Student: How does an antibody grip a surface where lysines and glutamates lie among exposed nonpolar side chains? Covering the nonpolar ones sheds ordered water, but covering a charge costs it its hydration. The target posing this problem is bacterial glycine cleavage system H protein: MKYTEEHEWLRVDGDLVVVGITAHAAEQLGDVVFVELPEPETQAAQGDEVCVIESVKAASDILAPLDGEIVEVNEKLLKSPGLVNEDPLGTWFFKMKIDDMSVLDDFMDEDAYNEMIG

The starting design is an antibody Fv: VH: QVQLQQWGAGLLKPSETLSLTCAVYGGSFDGHWWSWIRQPPGKGLEWIGEIFNARHIYYNPSLKSRVTMSVDTSKNQFSLKVSSVTAADTAVYFCARSERGYDAMGVWGKGTTVTVSS VL: QSVLTQPPSASGTPGQRVSISCSGSSSIMRKNFVWWYQQLPGTAPKLLIFADDQRPSGVPDRFSGSKSGTSASLAISGLRSEDEADYYCAAYDAKLRSDVFGTGTKVTVL

Folding the sequences together gives this model.
């Protein structure tokens, strides 16, 4: 599993990259009560704002971690956003199709990520 | 123990505006989705809409042109207006509060009977 | 317009198992959770099952939910006279950004 500086986790599932937020991000947000997801088949550039996540404390954006096509979204989050808090590592937001899976080697592993958040 | 109390005029003439209010007692108002649901006599449940903090408002498409919901956070109240009523709007109207993090309606008001005269 | 279809009625004798189906489009049933509500005569609905198969605190374990493909099911084991009620499934239709209730099932205890 790979991690971004934006507190996303990245997992490979076949030819897709599965994207969610870390347990640390979910804890910092608090109780999540609303999620907005992108439309499937959206082309995204790295750093594009693709999801909105709102908690009782704050609102934040989830950024596209990579250039690619968003091919699938987790619609369960639209009515059950609290899954993000209950099982952050098991709760994905979207799946991306990308041209070159080797770019994942440039992201942090778990140890590097844990060092970054302190 | 969380309770919802509802009130509003129960007898209307055609073309009038239905106005109902719901208040929460013994529990939290912020961080929940609030819904209105109606049930015509002898018929099933019909979802009218839901609101979160006046920022995220969704209406049943078949009613959207005539429905307005609002919140008053200073009073822990949320309201429904339905304009241009007809006999087809005769129903029991329920307010409901979501479970936090899941938009499953876990707490319901007792209902308000609304009759639109012919 | 989205429709969640339920049988209009179901019945059983005390102690029997009764099952109620809820069918909808693949875009709803495969993509979203199903909730179940119980409505006793003359009362507001009560949440019975959420997230396909989860029971809120206070709901007896003789009520169970499941979902497979485009069909969800509520089962009542050990049927009791107090279970005589209307039962509604519900799900979110993301295309309409709207909750949809099922057509409702009246359960009669014989």
């Amino acid at each position: 599993m790979k991690y971004t500086e934006e507190h996303e986790w990245l997992r490979v599932d076949g030819d897709l990259v599965v994207v969610g937020i870390t347990a640390h991000a979910a804890e910092q947000l608090g109780d999540v009560v609303f999620v907005e997801l992108p439309e499937p088949e959206t082309q995204a550039a790295q750093g594009d704002e693709v999801c909105v996540i709102e908690s009782v404390k704050a609102a934040s954006d989830i950024l596209a971690p990579l250039d690619g096509e968003i091919v699938e979204v987790n619609e369960k989050l639209l009515k059950s956003p609290g899954l993000v808090n209950e099982d952050p590592l098991g709760t994905w937001f979207f799946k991306m199709k990308i041209d070159d899976m080797s770019v994942l080697d440039d992201f942090m592993d778990e140890d590097a990520y844990n060092e970054m958040i302190g | 123990q969380v309770q919802l109390q509802q009130w509003g005029a129960g007898l209307l003439k055609p073309s009038e505006t239905l106005s109902l209010t719901c208040a929460v007692y013994g529990g939290s108002f912020d961080g929940h989705w609030w819904s209105w649901i109606r049930q015509p006599p002898g018929k099933g449940l019909e979802w009218i809409g839901e609101i979160f903090n006046a920022r995220h408002i969704y209406y049943n498409p078949s009613l959207k042109s005539r429905v307005t919901m609002s919140v008053d956070t200073s009073k822990n109240q949320f309201s429904l207006k339905v304009s241009s009523v007809t006999a087809a709007d005769t129903a029991v109207y329920f307010c409901a509060r979501s479970e936090r993090g899941y938009d499953a309606m876990g707490v319901w008001g007792k209902g308000t009977t609304v009759t639109v005269s012919s | 317009q989205s429709v969640l279809t339920q049988p209009p009625s179901a019945s059983g004798t005390p102690g029997q198992r009764v099952s109620i189906s809820c069918s909808g489009s693949s875009s709803i049933m495969r993509k979203n959770f199903v909730w179940w509500y119980q409505q006793l005569p003359g009362t507001a609905p009560k949440l019975l099952i959420f997230a396909d198969d989860q029971r809120p605190s206070g709901v007896p374990d003789r009520f169970s939910g499941s979902k497979s493909g485009t069909s969800a099911s509520l089962a009542i084991s050990g049927l009791r006279s107090e279970d005589e009620a209307d039962y509604y499934c519900a799900a979110y239709d993301a295309k309409l950004r709207s909750d949809v209730f099922g057509t409702g099932t009246k359960v009669t205890v014989l």

Tutor: Every structure and every effect on binding here is a plausible guess from a prediction model, not a measurement. Numbering runs sequentially along each chain and follows no antibody scheme.

At the start, VH W33, F52, R55 and H56 face target strand residues V33, F34 and E54. The VL loops and CDR-H3 meet a mostly helical stretch of the target, from E75 to E86. Each step is compared with the template, meaning the best design so far.

Student: What does VH H56R, in CDR-H2, do?

Tutor: It is disfavored by the calculation. The histidine rests against target F34 and E54 and hydrogen-bonds to that glutamate. Arginine might seem a natural partner for an acid, but it is longer and more flexible, and may not reproduce the fit of a compact ring. The variant has no reliable pose, so that is an inference.

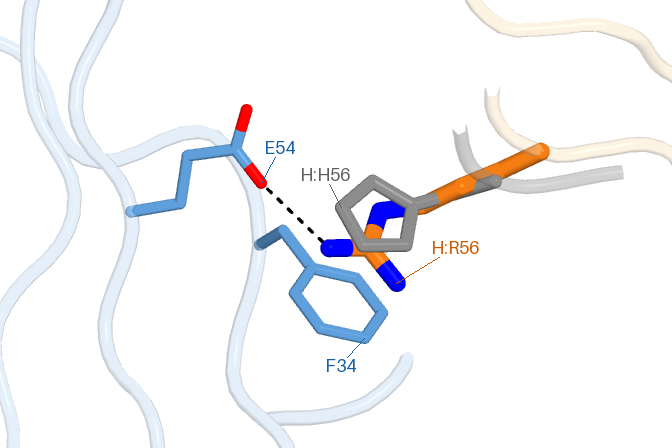
VH H56R beside target F34 and E54, with the old side chain in gray, the new one in orange and target residues in blue. Dashes in these pictures mark polar contacts in a single prediction; some don't hold up in repeat predictions, and the text doesn't count them.

Student: What about VL K31Q/F33S, both in CDR-L1?

Tutor: Predicted binding is weaker. In the template, VL K31 lies against target E75, while VL F33 covers target K76, S80 and L83. The variant cannot be placed with confidence. Losing an aromatic cover could hurt, as could losing a positive charge near a glutamate, and this step cannot separate them.

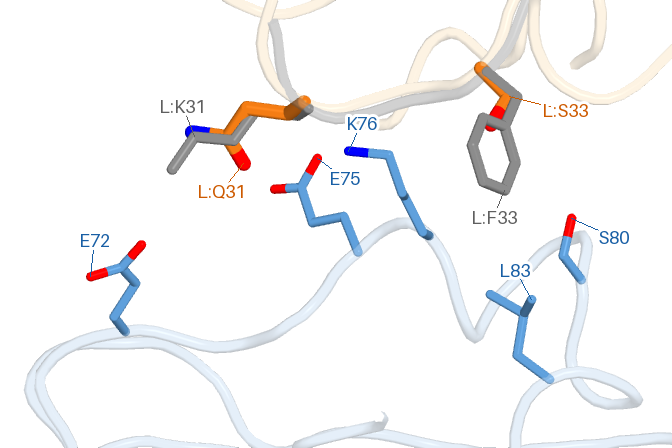
VL K31Q/F33S laid onto the template's pose, with target E72, E75, K76, S80 and L83.

Student: Back in CDR-H2, how does VH H56L fare?

Tutor: It is computed to be unfavorable. Leucine could in principle lie against target F34, but its side chain cannot replace the histidine's hydrogen bond to target E54. Its actual contacts are uncertain, though the result suggests that nonpolar bulk alone is not enough here.

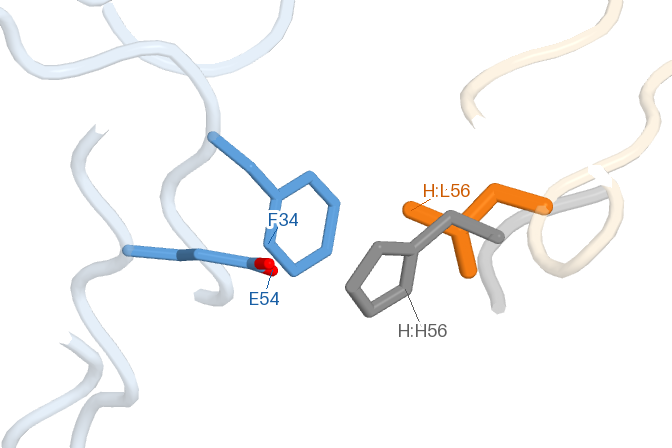
VH H56L with target F34 and E54.

Student: And reversing a charge in CDR-H3, with VH R100D?

Tutor: That is predicted to destabilize the complex. The arginine leans on target V56. Aspartate has much less reach and brings a negative charge toward a region that includes target D31. Either could matter, but there is no dependable pose to consult.

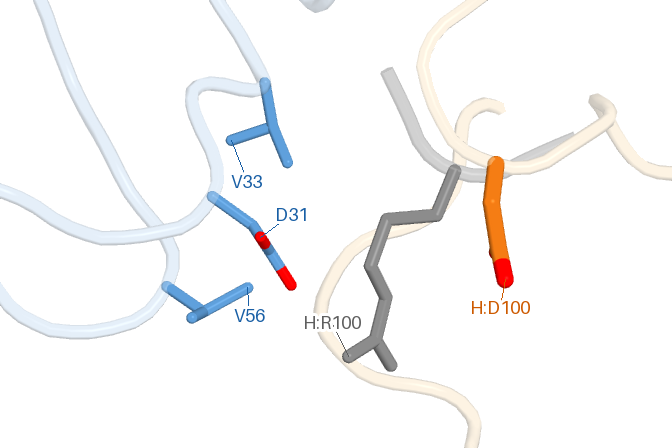
VH R100D near target D31, V33 and V56.

Student: What happens with VL A94N, in CDR-L3?

Tutor: The calculation disfavors it. The alanine only grazes target E75 and L78, and the variant's placement is unresolved. A larger, polar side chain may be awkward there, but such faint contacts explain little.

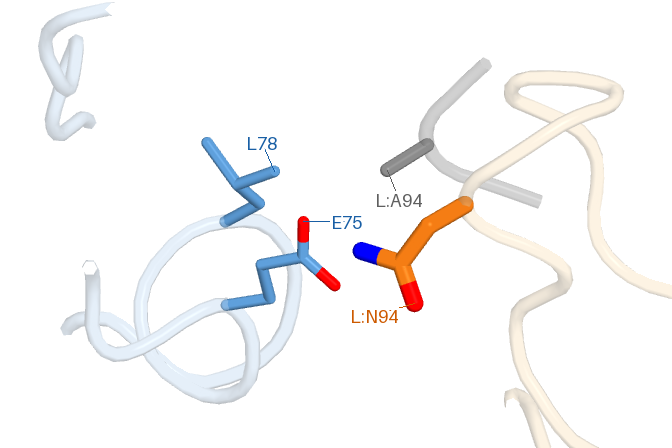
VL A94N beside target E75 and L78.

Student: Suppose edits in CDR-H2 and CDR-H3 come together, as VH H56R/Y102F?

Tutor: Predicted binding weakens, so the starting design is still the template. VH Y102 lies against target S80 and E86 and hydrogen-bonds to E86, and phenylalanine lacks the hydroxyl for such a bond. But H56R is unfavorable alone, and the pair gives no trustworthy pose, so we cannot assign Y102F any share of the loss.

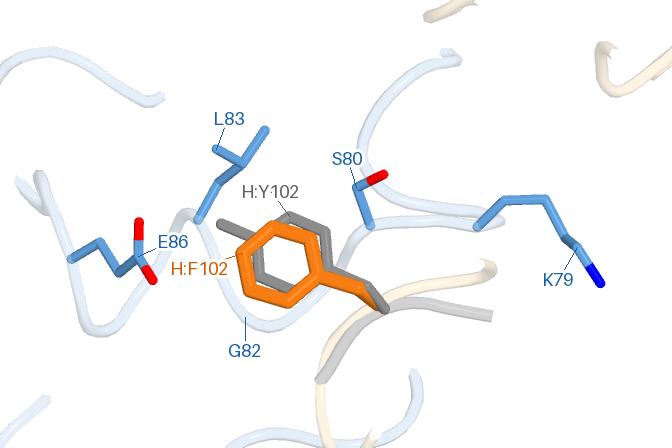
VH Y102F with target K79, S80, G82, L83 and E86.

Student: What is the result of VH F52P, in CDR-H2?

Tutor: It is strongly disfavored by the calculation. The phenylalanine makes a nonpolar contact with target V33. Proline removes the aromatic ring and constrains the backbone, which could also displace nearby VH R55 and H56 from target E54. That might explain the size of the loss, although the variant's geometry is uncertain.

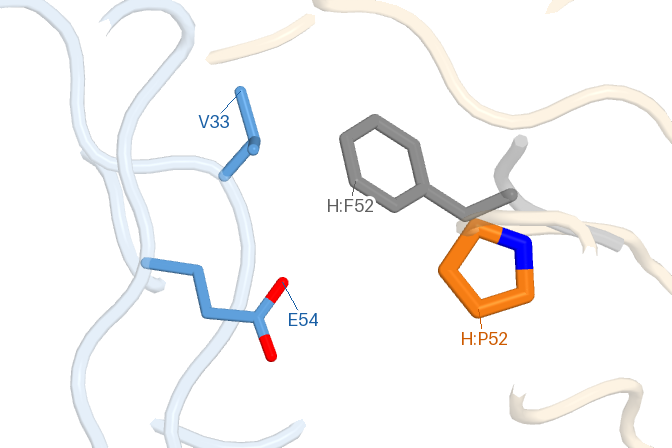
VH F52P laid onto the template's pose, with target V33 and E54.

Student: How about VH G101V/VL N32Q, in CDR-H3 and CDR-L1?

Tutor: Predicted binding is far stronger, and both edits enter the template. VH G101 makes a backbone-to-backbone hydrogen bond with target G82, whereas valine lays its side chain against target G82 and E86. VL N32 hydrogen-bonds to target E75, and the longer glutamine bonds to that residue's backbone.

Elsewhere, VL K31 gains a salt bridge to target E75. VH W33 loses its packing against target F34, and VH Y102 loses both its packing against target S80 and its hydrogen bond to target E86. Added nonpolar cover on the helix may outweigh those losses, but neither edit can take the credit alone.

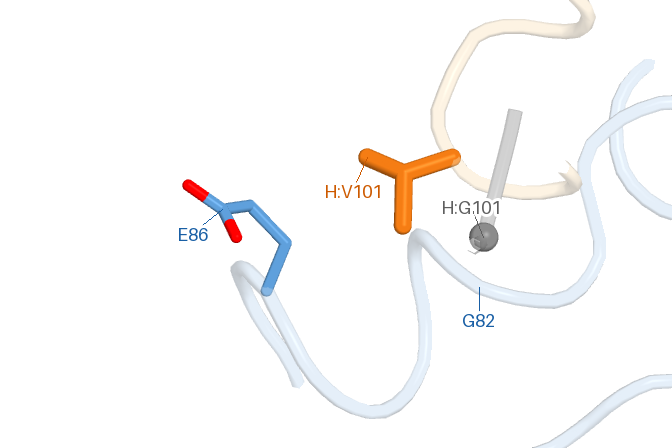
VH G101V with target G82 and E86, the old binder laid onto the new pose.

Student: On that template, what does VL D99Y do in CDR-L3?

Tutor: It is predicted to stabilize the complex and is carried forward. The aspartate forms a salt bridge with target K79, and the tyrosine packs against that lysine instead. K79 already has acidic partners in VH E50 and D103, so another may add little for the cost of burying it. A ring can cover the lysine's hydrocarbon stem, as VL W35 and Y92 probably do.

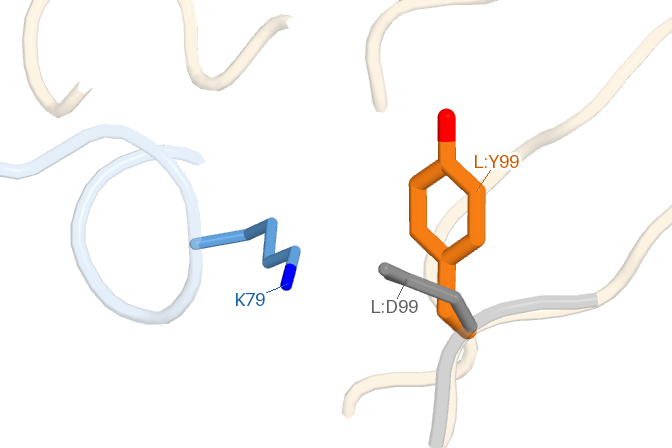
VL D99Y beside target K79.

Student: And VL R30Q, in CDR-L1?

Tutor: Predicted binding is essentially unchanged, and the template keeps arginine. Either side chain merely brushes target K76, which fits a position on the rim of the interface.

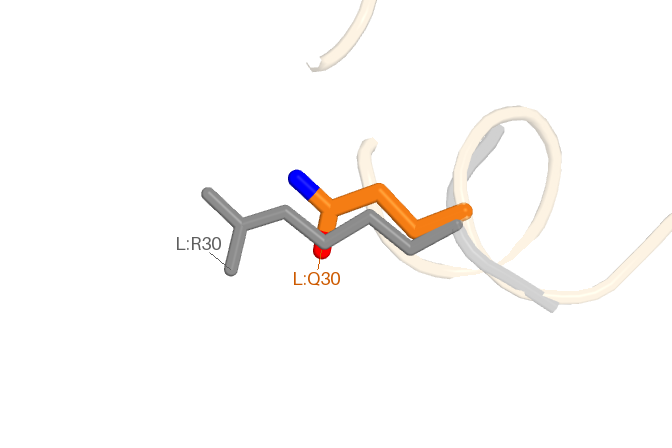
VL R30Q, with no target residue close enough to be drawn.

Student: What comes of VH V101L, in CDR-H3?

Tutor: It is computed to be about neutral, so valine stays. Leucine rests against target G82 and E86 just as valine does. The site seems to accept either aliphatic side chain without rewarding the extra carbon.

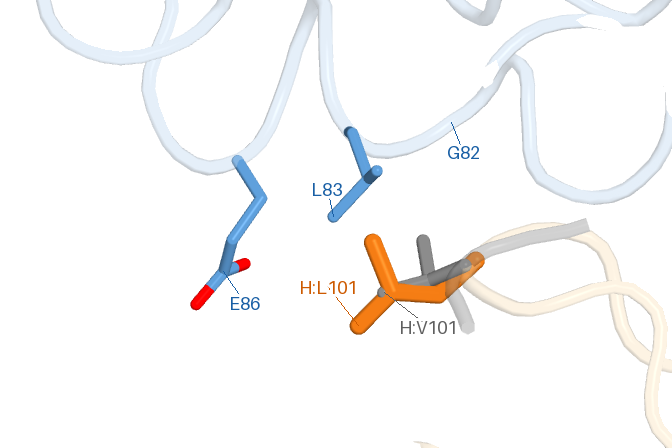
VH V101L with target G82, L83 and E86.

Student: Further along that loop, what about VH D103G?

Tutor: The calculation favors it, and it joins the template. The aspartate packs against target K79 and forms a salt bridge with it, while glycine only skims target K79 and S80. However, VH S98 gains a hydrogen bond to K79, and VH E50 keeps its salt bridge. Removing the side chain may spare the cost of burying a carboxylate, or let the loop settle so that the serine reaches the lysine.

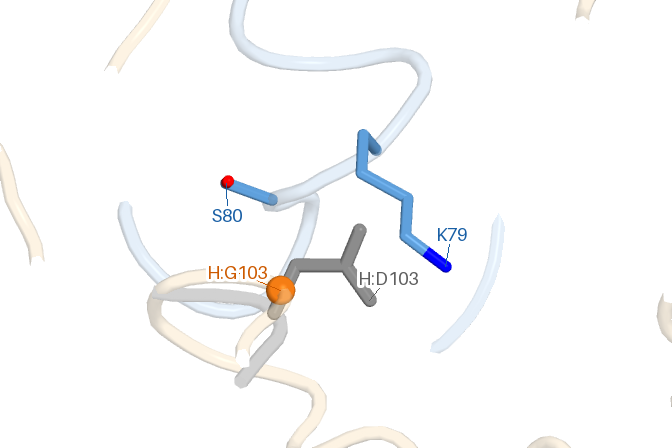
VH D103G beside target K79 and S80.

Student: How does VH S98K, also in CDR-H3, compare?

Tutor: Predicted binding is much weaker, so serine remains. Its small hydroxyl group hydrogen-bonds to target K79. A lysine would put a long, positive side chain beside another one, so crowding and repulsion are likely causes, though no convincing pose is available to show them.

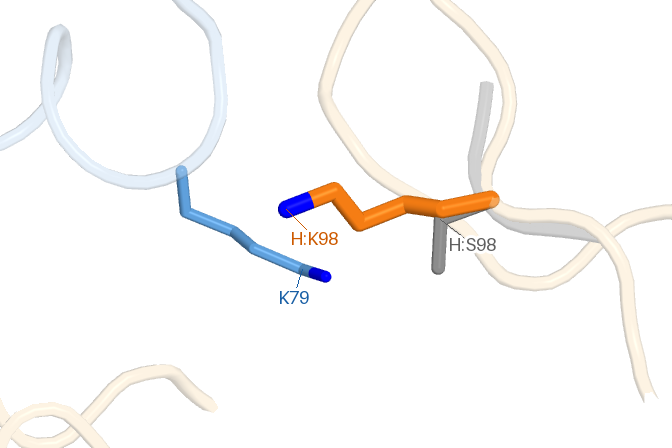
VH S98K laid onto the template's pose, with target K79.

Student: What does VH H56G do in CDR-H2?

Tutor: It is computed to be unfavorable. The histidine lies against target F34 and hydrogen-bonds to target E54, while glycine keeps no consistent contact with the target. Since arginine and leucine also lose out, the position seems to need the combination histidine offers, a flat ring that can also hydrogen-bond.

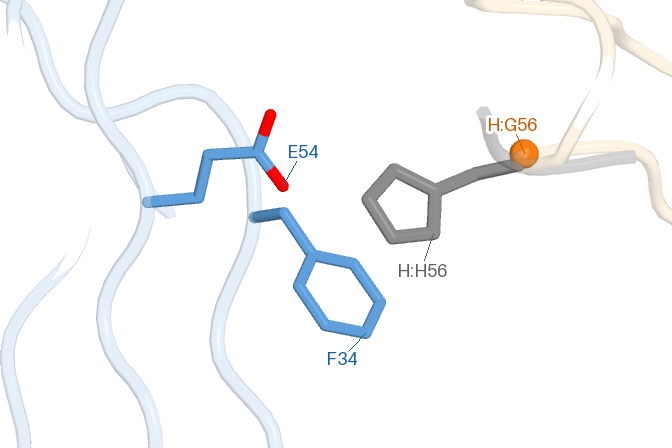
VH H56G with target F34 and E54.

Student: And VH Y102E/VL K31W, in CDR-H3 and CDR-L1?

Tutor: The pair is predicted to destabilize the complex and is not kept. In this template, VH Y102 covers target L83 and has a backbone hydrogen bond with target S80, whereas glutamate hardly reaches S80. VL K31 by now only brushes target E75 and K76, and tryptophan does no more. VH R100 gains packing against target G82, while VL F33 loses its packing against target S80. Trading a ring beside a leucine for a charge is a plausible cause, but neither edit is tested alone.

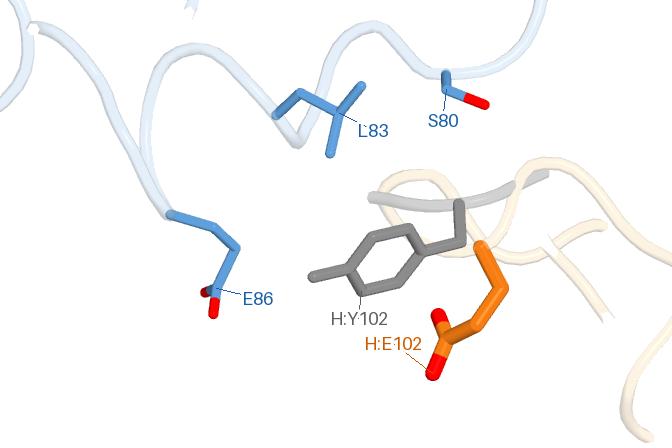
VH Y102E with target S80, L83 and E86.

Student: Which design comes out best overall?

Tutor: The one carrying VH G101V/D103G and VL N32Q/D99Y. Its predicted binding is far stronger than the starting design's, and its interface is modelled with confidence. Its sequence is: VH: QVQLQQWGAGLLKPSETLSLTCAVYGGSFDGHWWSWIRQPPGKGLEWIGEIFNARHIYYNPSLKSRVTMSVDTSKNQFSLKVSSVTAADTAVYFCARSERVYGAMGVWGKGTTVTVSS VL: QSVLTQPPSASGTPGQRVSISCSGSSSIMRKQFVWWYQQLPGTAPKLLIFADDQRPSGVPDRFSGSKSGTSASLAISGLRSEDEADYYCAAYDAKLRSYVFGTGTKVTVL

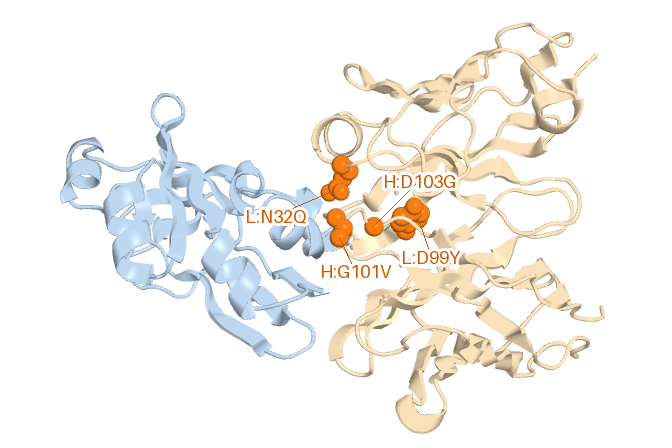
The whole final complex, with the target in pale blue, the binder in pale orange and the side chains that differ from the start as orange spheres.

Student: So what does this target want from a binder?

Tutor: The predictions favor a pocket around target K79, with aromatic walls from VL W35, Y92 and Y99, an acid at VH E50 and a small hydrogen-bonding partner at VH S98. More salt bridges are not automatically better, since tyrosine at VL 99 and glycine at VH 103 are each preferred to aspartate.

Along the rest of the helical stretch, they favor nonpolar cover with some polar anchors. Valine or leucine at VH 101 lies against target G82 and E86, the rings of VH Y102 and VL F33 cover target L83, and VL Q32 bonds to the backbone of target E75, with the small VL A94 alongside. In the final model, VH R100 spans the two regions, forming a salt bridge with target D31 and hydrogen bonds with target V32, G82 and N85.

On the strands, the favored design sets the rings of VH W33 and F52 against target F34 and V33, and pairs VH R55 and H56 with target E54. The predictions argue against replacing that histidine with arginine, leucine or glycine, against aspartate at VH 100 or asparagine at VL 94, and most strongly against proline at VH 52 or lysine at VH 98.